The target was a DUF995 domain-containing protein from Burkholderiaceae.

Target sequence: MIGVLLLAGAALAQTSPANKPIESTHRAGPNGLEGWIESYPFEDGQSYPTTLVIAQGRYVIRRIKGDPFVWRWMFWENGKQVAYQTGSLHFNLWCVLVDIPSGRELAHHDCYRELADDAPAWVKSLQDAR

Starting minibinder sequence: PPRPIYPLTLEDVEWLRDLARKMTPEQRRDIFGRYAAAVRESRPRYAEAFAALADAEDDDEIERAIAELDRLRRAGQ

Here is the predicted structure of the unmutated complex.
């Protein structure tokens, strides 16, 4: 009984993944790229997407932290770039275009309001991304 | 061009309260710290309130920061 209780106690104390980020399904891109979202889990079972991870050939090559969250995202220009939405959704949403090799922001656009007809193509495409 | 931030509604303030209360102190520091930095140029008073949420150690500190956000909302800030 004591040994079983000690093992049961240890099992009940289990290594909680509370601090470990949750990964979305990995999405394949061109040229051996893939991307996914890491999210913070909360005690109520909800999670919030905080980081966009880009990998190529089993190596993480870019980690993009949201401001504070990352929502929709997609590869752009045959995988040279990645586009993503960031913000709260509630009172701001920004679309950002990043050069993957350098990690530099190339452009951004307000995505909270309805897009104008002359909005850049990458912004319009991002609106339909998953 | 600057990244606009739109006026908060009461629903937004309530959402921020719920979010802050279910986070650990470490999560609050990271998430609200990022948000404070992101809005500091355009809305410095909101950035200060988000920084206070980032630094909050208990529910009383959270509620004080939320009260400031609500005050700014009611003042049309």
């Amino acid at each position: 009984m004591i040994g079983v209780l000690l093992l049961a106690g240890a099992a009940l104390a289990q290594t909680s993944p509370a601090n470990k980020p949750i990964e979305s399904t990995h999405r394949a891109g061109p040229n051996g790229l893939e991307g996914w979202i890491e999210s913070y889990p909360f005690e109520d079972g909800q999670s919030y997407p905080t980081t966009l991870v880009i990998a190529q050939g089993r190596y993480v090559i870019r980690r993009i932290k949201g401001d504070p969250f990352v929502w929709r995202w997609m590869f752009w220009e045959n995988g040279k770039q990645v586009a993503y939405q960031t913000g709260s959704l509630h009172f701001n949403l920004w679309c950002v275009l990043v050069d993957i090799p350098s990690g530099r922001e190339l452009a951004h656009h307000d995505c909270y309001r309805e897009l104008a007809d002359d909005a850049p193509a990458w912004v319009k495409s991002l609106q339909d991304a998953r | 061009p600057p990244r606009p931030i739109y006026p908060l509604t009461l629903e937004d303030v309530e959402w921020l309260r719920d979010l802050a209360r279910k986070m650990t102190p470490e999560q609050r520091r990271d998430i609200f710290g990022r948000y404070a930095a992101a809005v500091r140029e355009s809305r410095p008073r909101y950035a200060e309130a988000f920084a206070a949420l980032a630094d909050a150690e208990d529910d009383d500190e959270i509620e004080r920061a939320i009260a400031e956000l609500d005050r700014l909302r009611r003042a049309g800030q």

Every structure and every effect on binding described here came from computation, not from an experiment.

The first mutant of the starting design, the initial parent, was R34Y. The binder's Arg34, in helix 2, hydrogen-bonded to the backbone of target Thr50, Gly66 and Pro68 and lay against target Lys65 and Pro68. In terms of predicted binding, R34Y was a long step backward from the parent. The mutant could not be placed reliably on the target, leaving no new contacts to read. Tyrosine probably could not replace arginine's branched tip, which can donate hydrogen bonds to several backbone carbonyls at once.

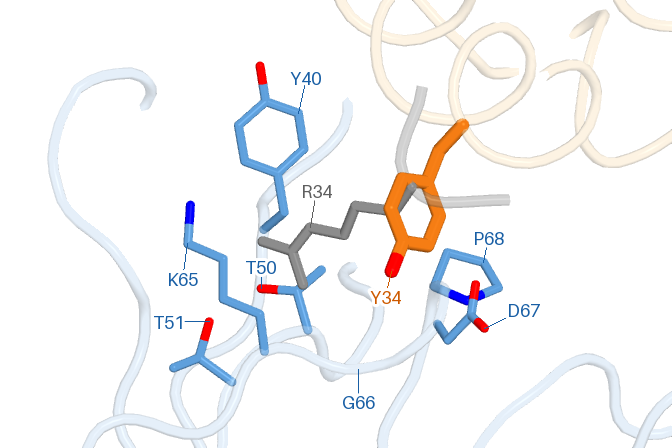
R34Y near target Thr50, Lys65, Gly66 and Pro68, with the old side chain in gray, the new one in orange and target residues in blue. Dashes in these pictures mark polar contacts in a single prediction; some don't hold up in repeat predictions, and the text doesn't count them.

K22E changed a helix 1 lysine that formed a salt bridge with target Asp44, hydrogen-bonded to target Gln46 and rested on target Phe42. With the binder carrying K22E, its affinity was expected to fall. Glu22 kept none of those contacts and put a negative charge near the target's Asp44. Turning an attraction into a repulsion was the likely cost.

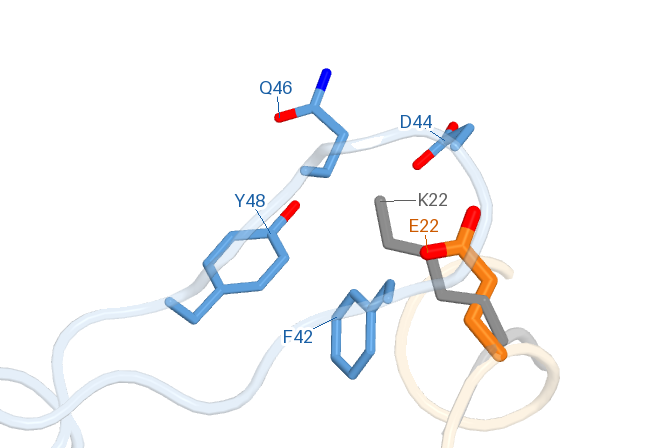
K22E beside target Phe42, Asp44, Gln46 and Tyr48.

In helix 3, F50D replaced a phenylalanine that touched the target's Phe91. Relative to the parent, modelled affinity was sharply lowered. No dependable bound arrangement emerged. Aspartate is small, charged and costly to remove from water, so it presumably made a poor neighbor for an aromatic ring, and it may also have disturbed the binder's own packing.

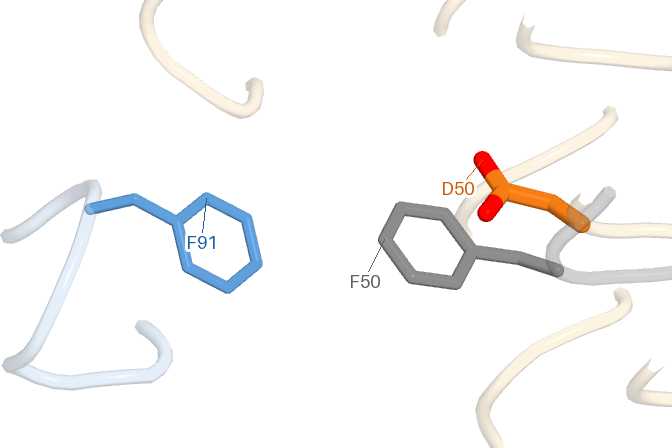
F50D with target Phe91.

Y6K fell in the binder's N-terminal loop. Tyr6 made a backbone-to-backbone hydrogen bond with target Phe91, hydrogen-bonded to target Asp110 and Arg113, and nestled against those residues and target Tyr112. For Y6K, the model expected binding to fall. Lys6 kept the backbone bond and both touched and hydrogen-bonded to the target's Tyr112, but let go of Asp110 and Arg113. Its polar tip seemed to recover only part of what tyrosine had supplied.

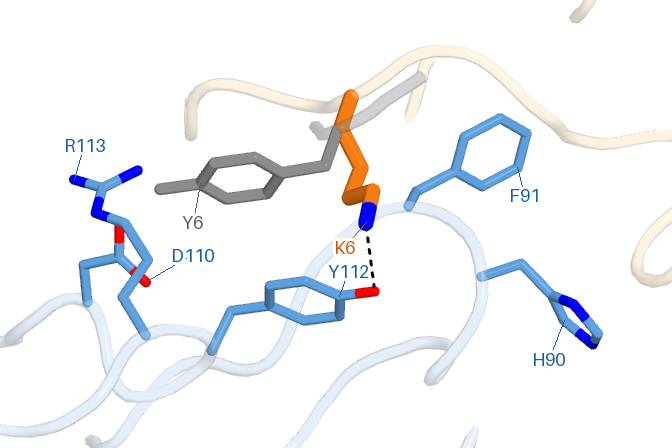
Y6K among target Phe91, Asp110, Tyr112 and Arg113.

D30E lengthened a helix 2 aspartate that leaned on the target's Tyr40 and hydrogen-bonded to it. With D30E, computed binding came out weaker than for the parent. Glu30 only grazed target Tyr40 and Lys65, and the nearby binder Arg34 stopped packing against target Pro68. Because the charge was unchanged, the likely problem was geometry: the extra methylene carried the carboxylate away from its bonding position.

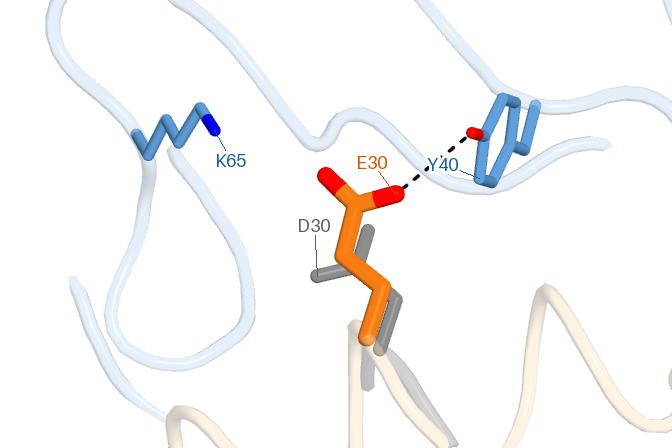
D30E with target Tyr40 and Lys65.

L8G removed the side chain of the binder's Leu8, a loop residue in contact with target Phe91. Introduced into the parent, it produced a large loss in predicted binding. Gly8 made no lasting contact, and the backbone bond between binder Tyr6 and target Phe91 disappeared too. Leucine probably both covered the aromatic ring and steadied the loop, whereas glycine offered no nonpolar side chain and much more flexibility.

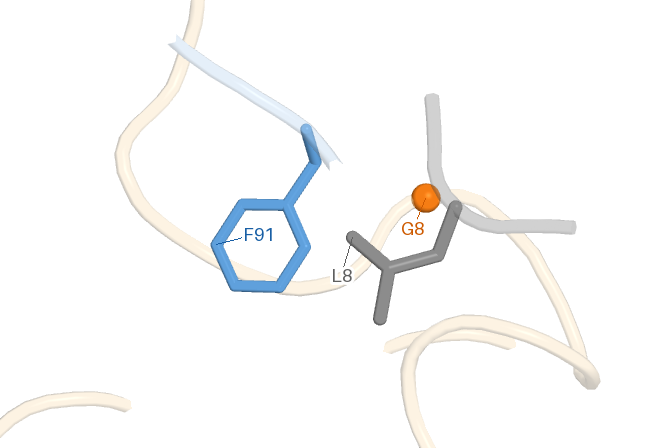
L8G next to target Phe91.

Y6F took only the hydroxyl from binder Tyr6, the residue that sat against target Asp110, Tyr112 and Arg113 and hydrogen-bonded to the charged pair. As far as predicted binding went, this was a major setback from the parent. The complex was too uncertain for its contacts to be interpreted. Since lysine had been less damaging, a hydrogen-bonding tip appeared to matter more here than an aromatic ring alone.

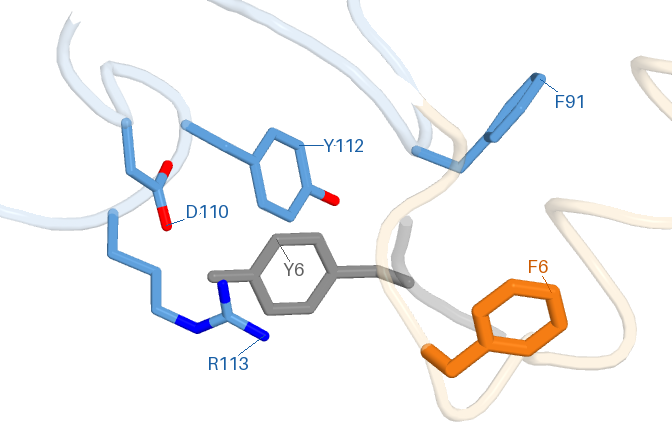
Y6F among target Phe91, Asp110, Tyr112 and Arg113.

L19R altered helix 1, where the binder's Leu19 fitted against target Phe42, Tyr48 and Phe69. Once the binder carried L19R, its affinity was predicted to drop steeply. Arg19 gained a salt bridge with target Asp44 and still touched Tyr48, but left both phenylalanines. A new charge pair apparently could not pay for uncovering an aromatic patch suited to leucine.

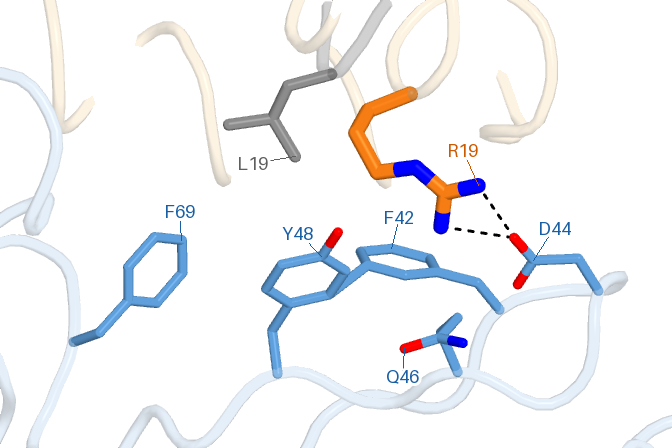
L19R near target Phe42, Asp44, Tyr48 and Phe69.

R34Q put glutamine in place of the binder arginine that bonded to the target backbone at Thr50, Gly66 and Pro68. Compared with the parent's, its computed affinity was greatly lowered. Gln34 retained only a contact with target Pro68. Glutamine can donate hydrogen bonds, but it is shorter and uncharged, and it likely fell short of these carbonyls.

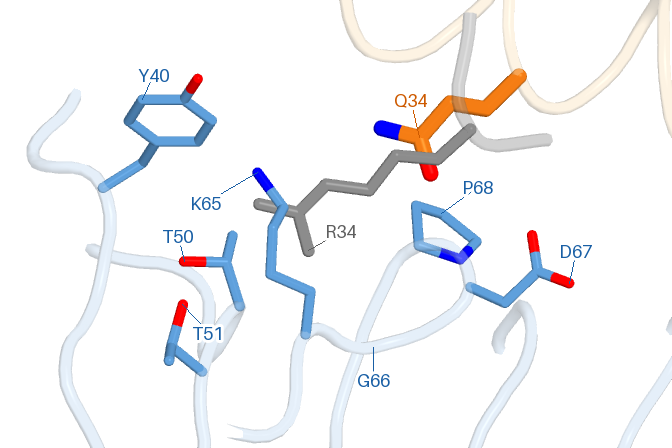
R34Q near target Thr50, Lys65, Gly66 and Pro68.

R34K exchanged the same backbone-binding arginine for lysine. The model expected binding to fall, though less than with tyrosine or glutamine. Lys34 hydrogen-bonded to the backbone of target Gly66 and touched Pro68, but the bonds to Thr50 and Pro68 were gone. The series suggested that length and positive charge did part of the job, while spanning the whole site took arginine's broad guanidinium group.

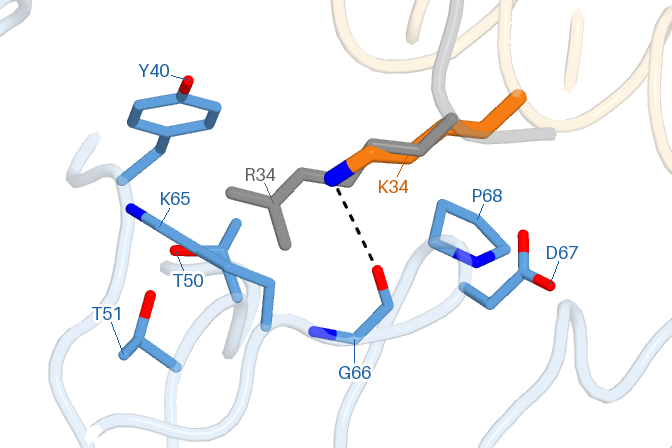
R34K near target Thr50, Lys65, Gly66 and Pro68.

Y6W placed tryptophan where binder Tyr6 met target Phe91, Asp110, Tyr112 and Arg113. With this swap, modelled binding came out far weaker than for the parent. No trustworthy placement on the target was found. Tryptophan is bulkier and has its hydrogen-bond donor on the side of the ring system, so it probably could not reproduce the reach of tyrosine's hydroxyl.

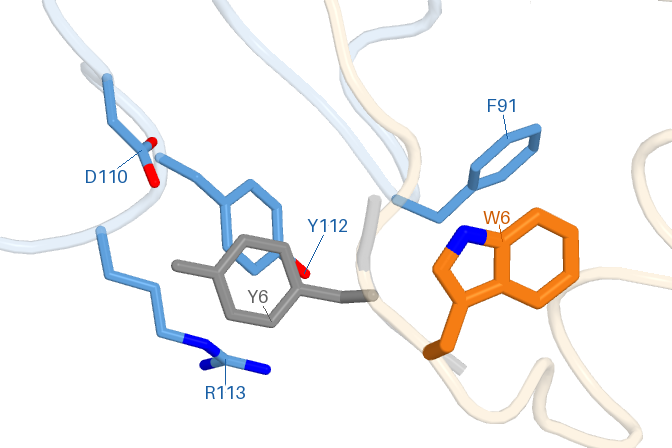
Y6W among target Phe91, Asp110, Tyr112 and Arg113.

I31E changed a helix 2 isoleucine tucked among the target's Tyr40, Thr50, Pro68 and Phe69. In the parent background, it caused a heavy loss in predicted binding. The mutant had no convincing bound position. Burying a carboxylate in this largely nonpolar pocket, without a compensating charge, was the probable cause.

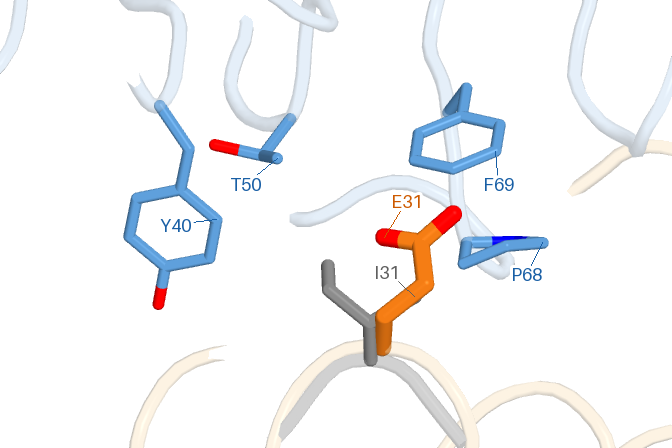
I31E laid onto the parent's pose, with target Tyr40, Thr50, Pro68 and Phe69.

D30P put proline in place of the binder aspartate that hydrogen-bonded to target Tyr40. In terms of computed binding, it was a large step back from the parent. Pro30 had no persistent contact with the target, and distant interactions also vanished, including the bond from binder Trp15 to target Tyr48. Proline lacks the backbone amide hydrogen that a helix uses, so distortion of helix 2 may explain why it cost more than glutamate.

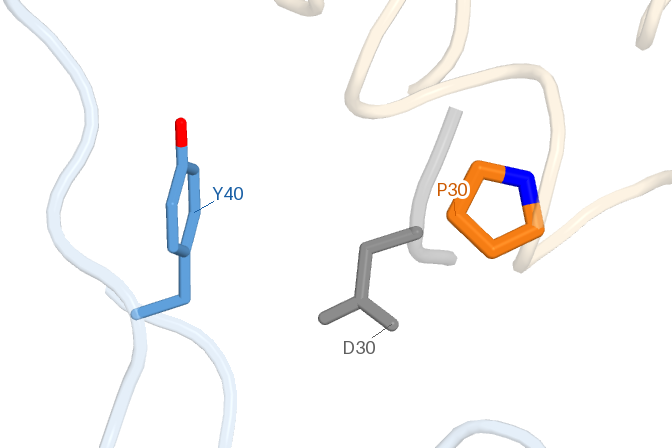
D30P beside target Tyr40.

I31F brought an aromatic ring to the spot where binder Ile31 touched target Tyr40, Thr50, Pro68 and Phe69. A binder carrying it was expected to lose much of its affinity. Phe31 touched only Thr50 of that group, and the neighboring binder Asp30 lost its hydrogen bond to target Tyr40. Being hydrophobic was apparently not enough, and the rigid ring likely fitted less well than compact, branched isoleucine.

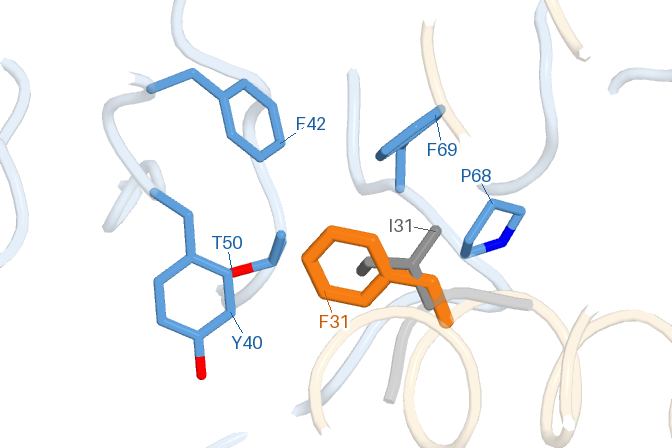
I31F among target Tyr40, Phe42, Thr50, Pro68 and Phe69.

L53V shortened a leucine in the binder's helix 3 that had no regular contact with the target. Relative to the parent, still the starting design, predicted affinity was raised, and this mutant became the new parent. Val53 also stayed off the target. Elsewhere, binder Arg3 gained contact with target His108, and binder Ile5 with target Asn92 and Trp94. Meanwhile, binder Asp12 and Leu16 left target Phe91, and binder Trp15 left target Ser88. Altered packing within the binder may have let its N-terminal loop settle differently, but the contacts alone did not explain the gain.

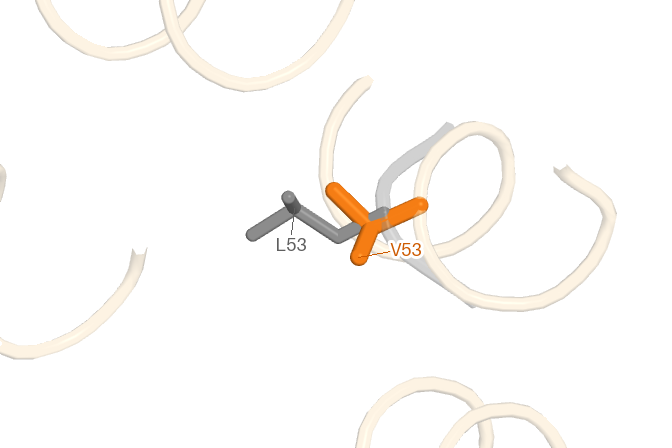
L53V, with no target residue close enough to be drawn.

I31F was then made in the Val53 parent, whose Ile31 still lay against target Tyr40, Thr50, Pro68 and Phe69. For this mutant, the model expected binding to fall sharply, and the parent kept isoleucine. This time Phe31 reached the target's Thr50, Pro68 and Phe69 but again missed Tyr40. The binder's Pro1 and Arg3 also lost interactions with target His108 and Glu105, respectively, as they had with the earlier I31F. In both backgrounds, the larger ring may have shifted how the whole binder sat.

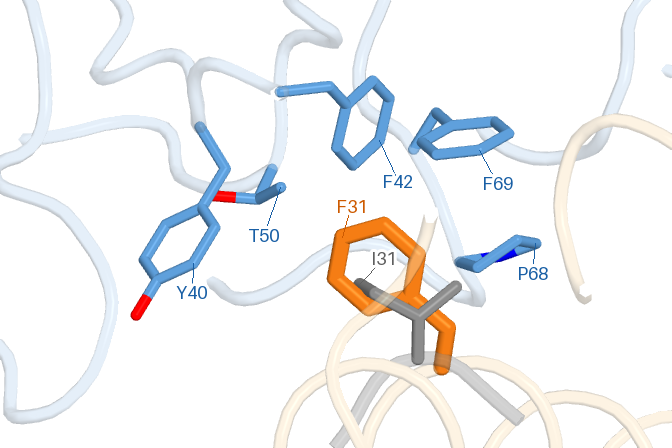
I31F in the Val53 parent, among target Tyr40, Phe42, Thr50, Pro68 and Phe69.

Y35F removed the hydroxyl from the binder's Tyr35, a helix 2 residue resting on target Pro68, Ser88 and Phe91. With Y35F, computed binding came out stronger than for the Val53 parent, and the swap was carried forward. Phe35 kept the same contacts. Binder Trp15 regained target Ser88, while binder Arg3 lost its salt bridge with target Asp67. Tyr35 had hydrogen-bonded to target Asn92 in the starting design but no longer did in this parent, so the swap may have spared the cost of burying an unpartnered hydroxyl. That would distinguish it from Y6F, where the same chemical change struck a side chain with bonding partners.

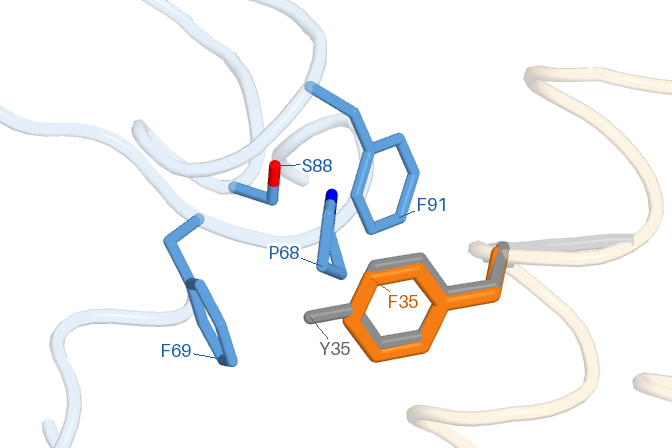
Y35F among target Pro68, Phe69, Ser88 and Phe91.

The best design overall was L53V/Y35F, which had a confidently modelled interface and was predicted to bind far better than the starting design.

Final sequence: PPRPIYPLTLEDVEWLRDLARKMTPEQRRDIFGRFAAAVRESRPRYAEAFAAVADAEDDDEIERAIAELDRLRRAGQ

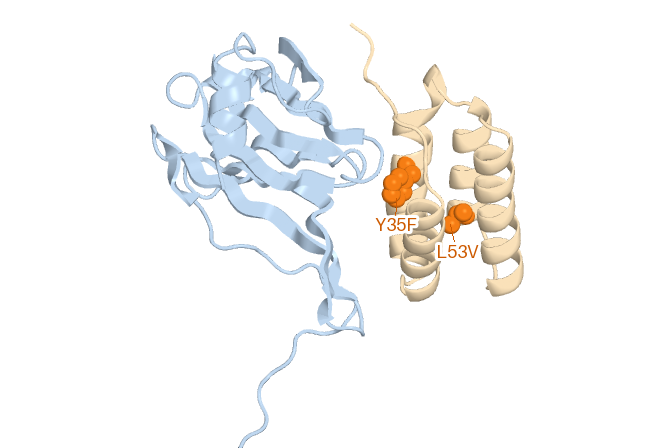
The whole final complex, with the target in pale blue, the binder in pale orange and the side chains changed by L53V/Y35F as orange spheres.

Taken together, the predictions favored a binder that covered the target's aromatic surface with well-fitted nonpolar side chains. Binder Leu8, Phe35 and Phe50 gathered around target Phe91, binder Leu19 lay on target Phe42 and Tyr48, and compact binder Ile31 filled the space among target Tyr40, Thr50, Pro68 and Phe69. Valine was preferred to leucine at binder position 53, away from the interface, and in that background phenylalanine was preferred to tyrosine at 35. Binder Trp15 and Gln27 also made broad contact, but were never varied.

The favored polar contacts depended on reach and shape. On the binder, they called for tyrosine at 6 facing target Asp110, a positive lysine at 22 facing target Asp44, a short aspartate at 30 facing target Tyr40, and arginine at 34 to span the target's backbone carbonyls. The predictions argued against charge at binder positions 19, 31 and 50, an acid at 22, a bulky ring at 31, glycine at 8 and proline at 30, and against even the conservative-looking swaps tried at 6, 30 and 34.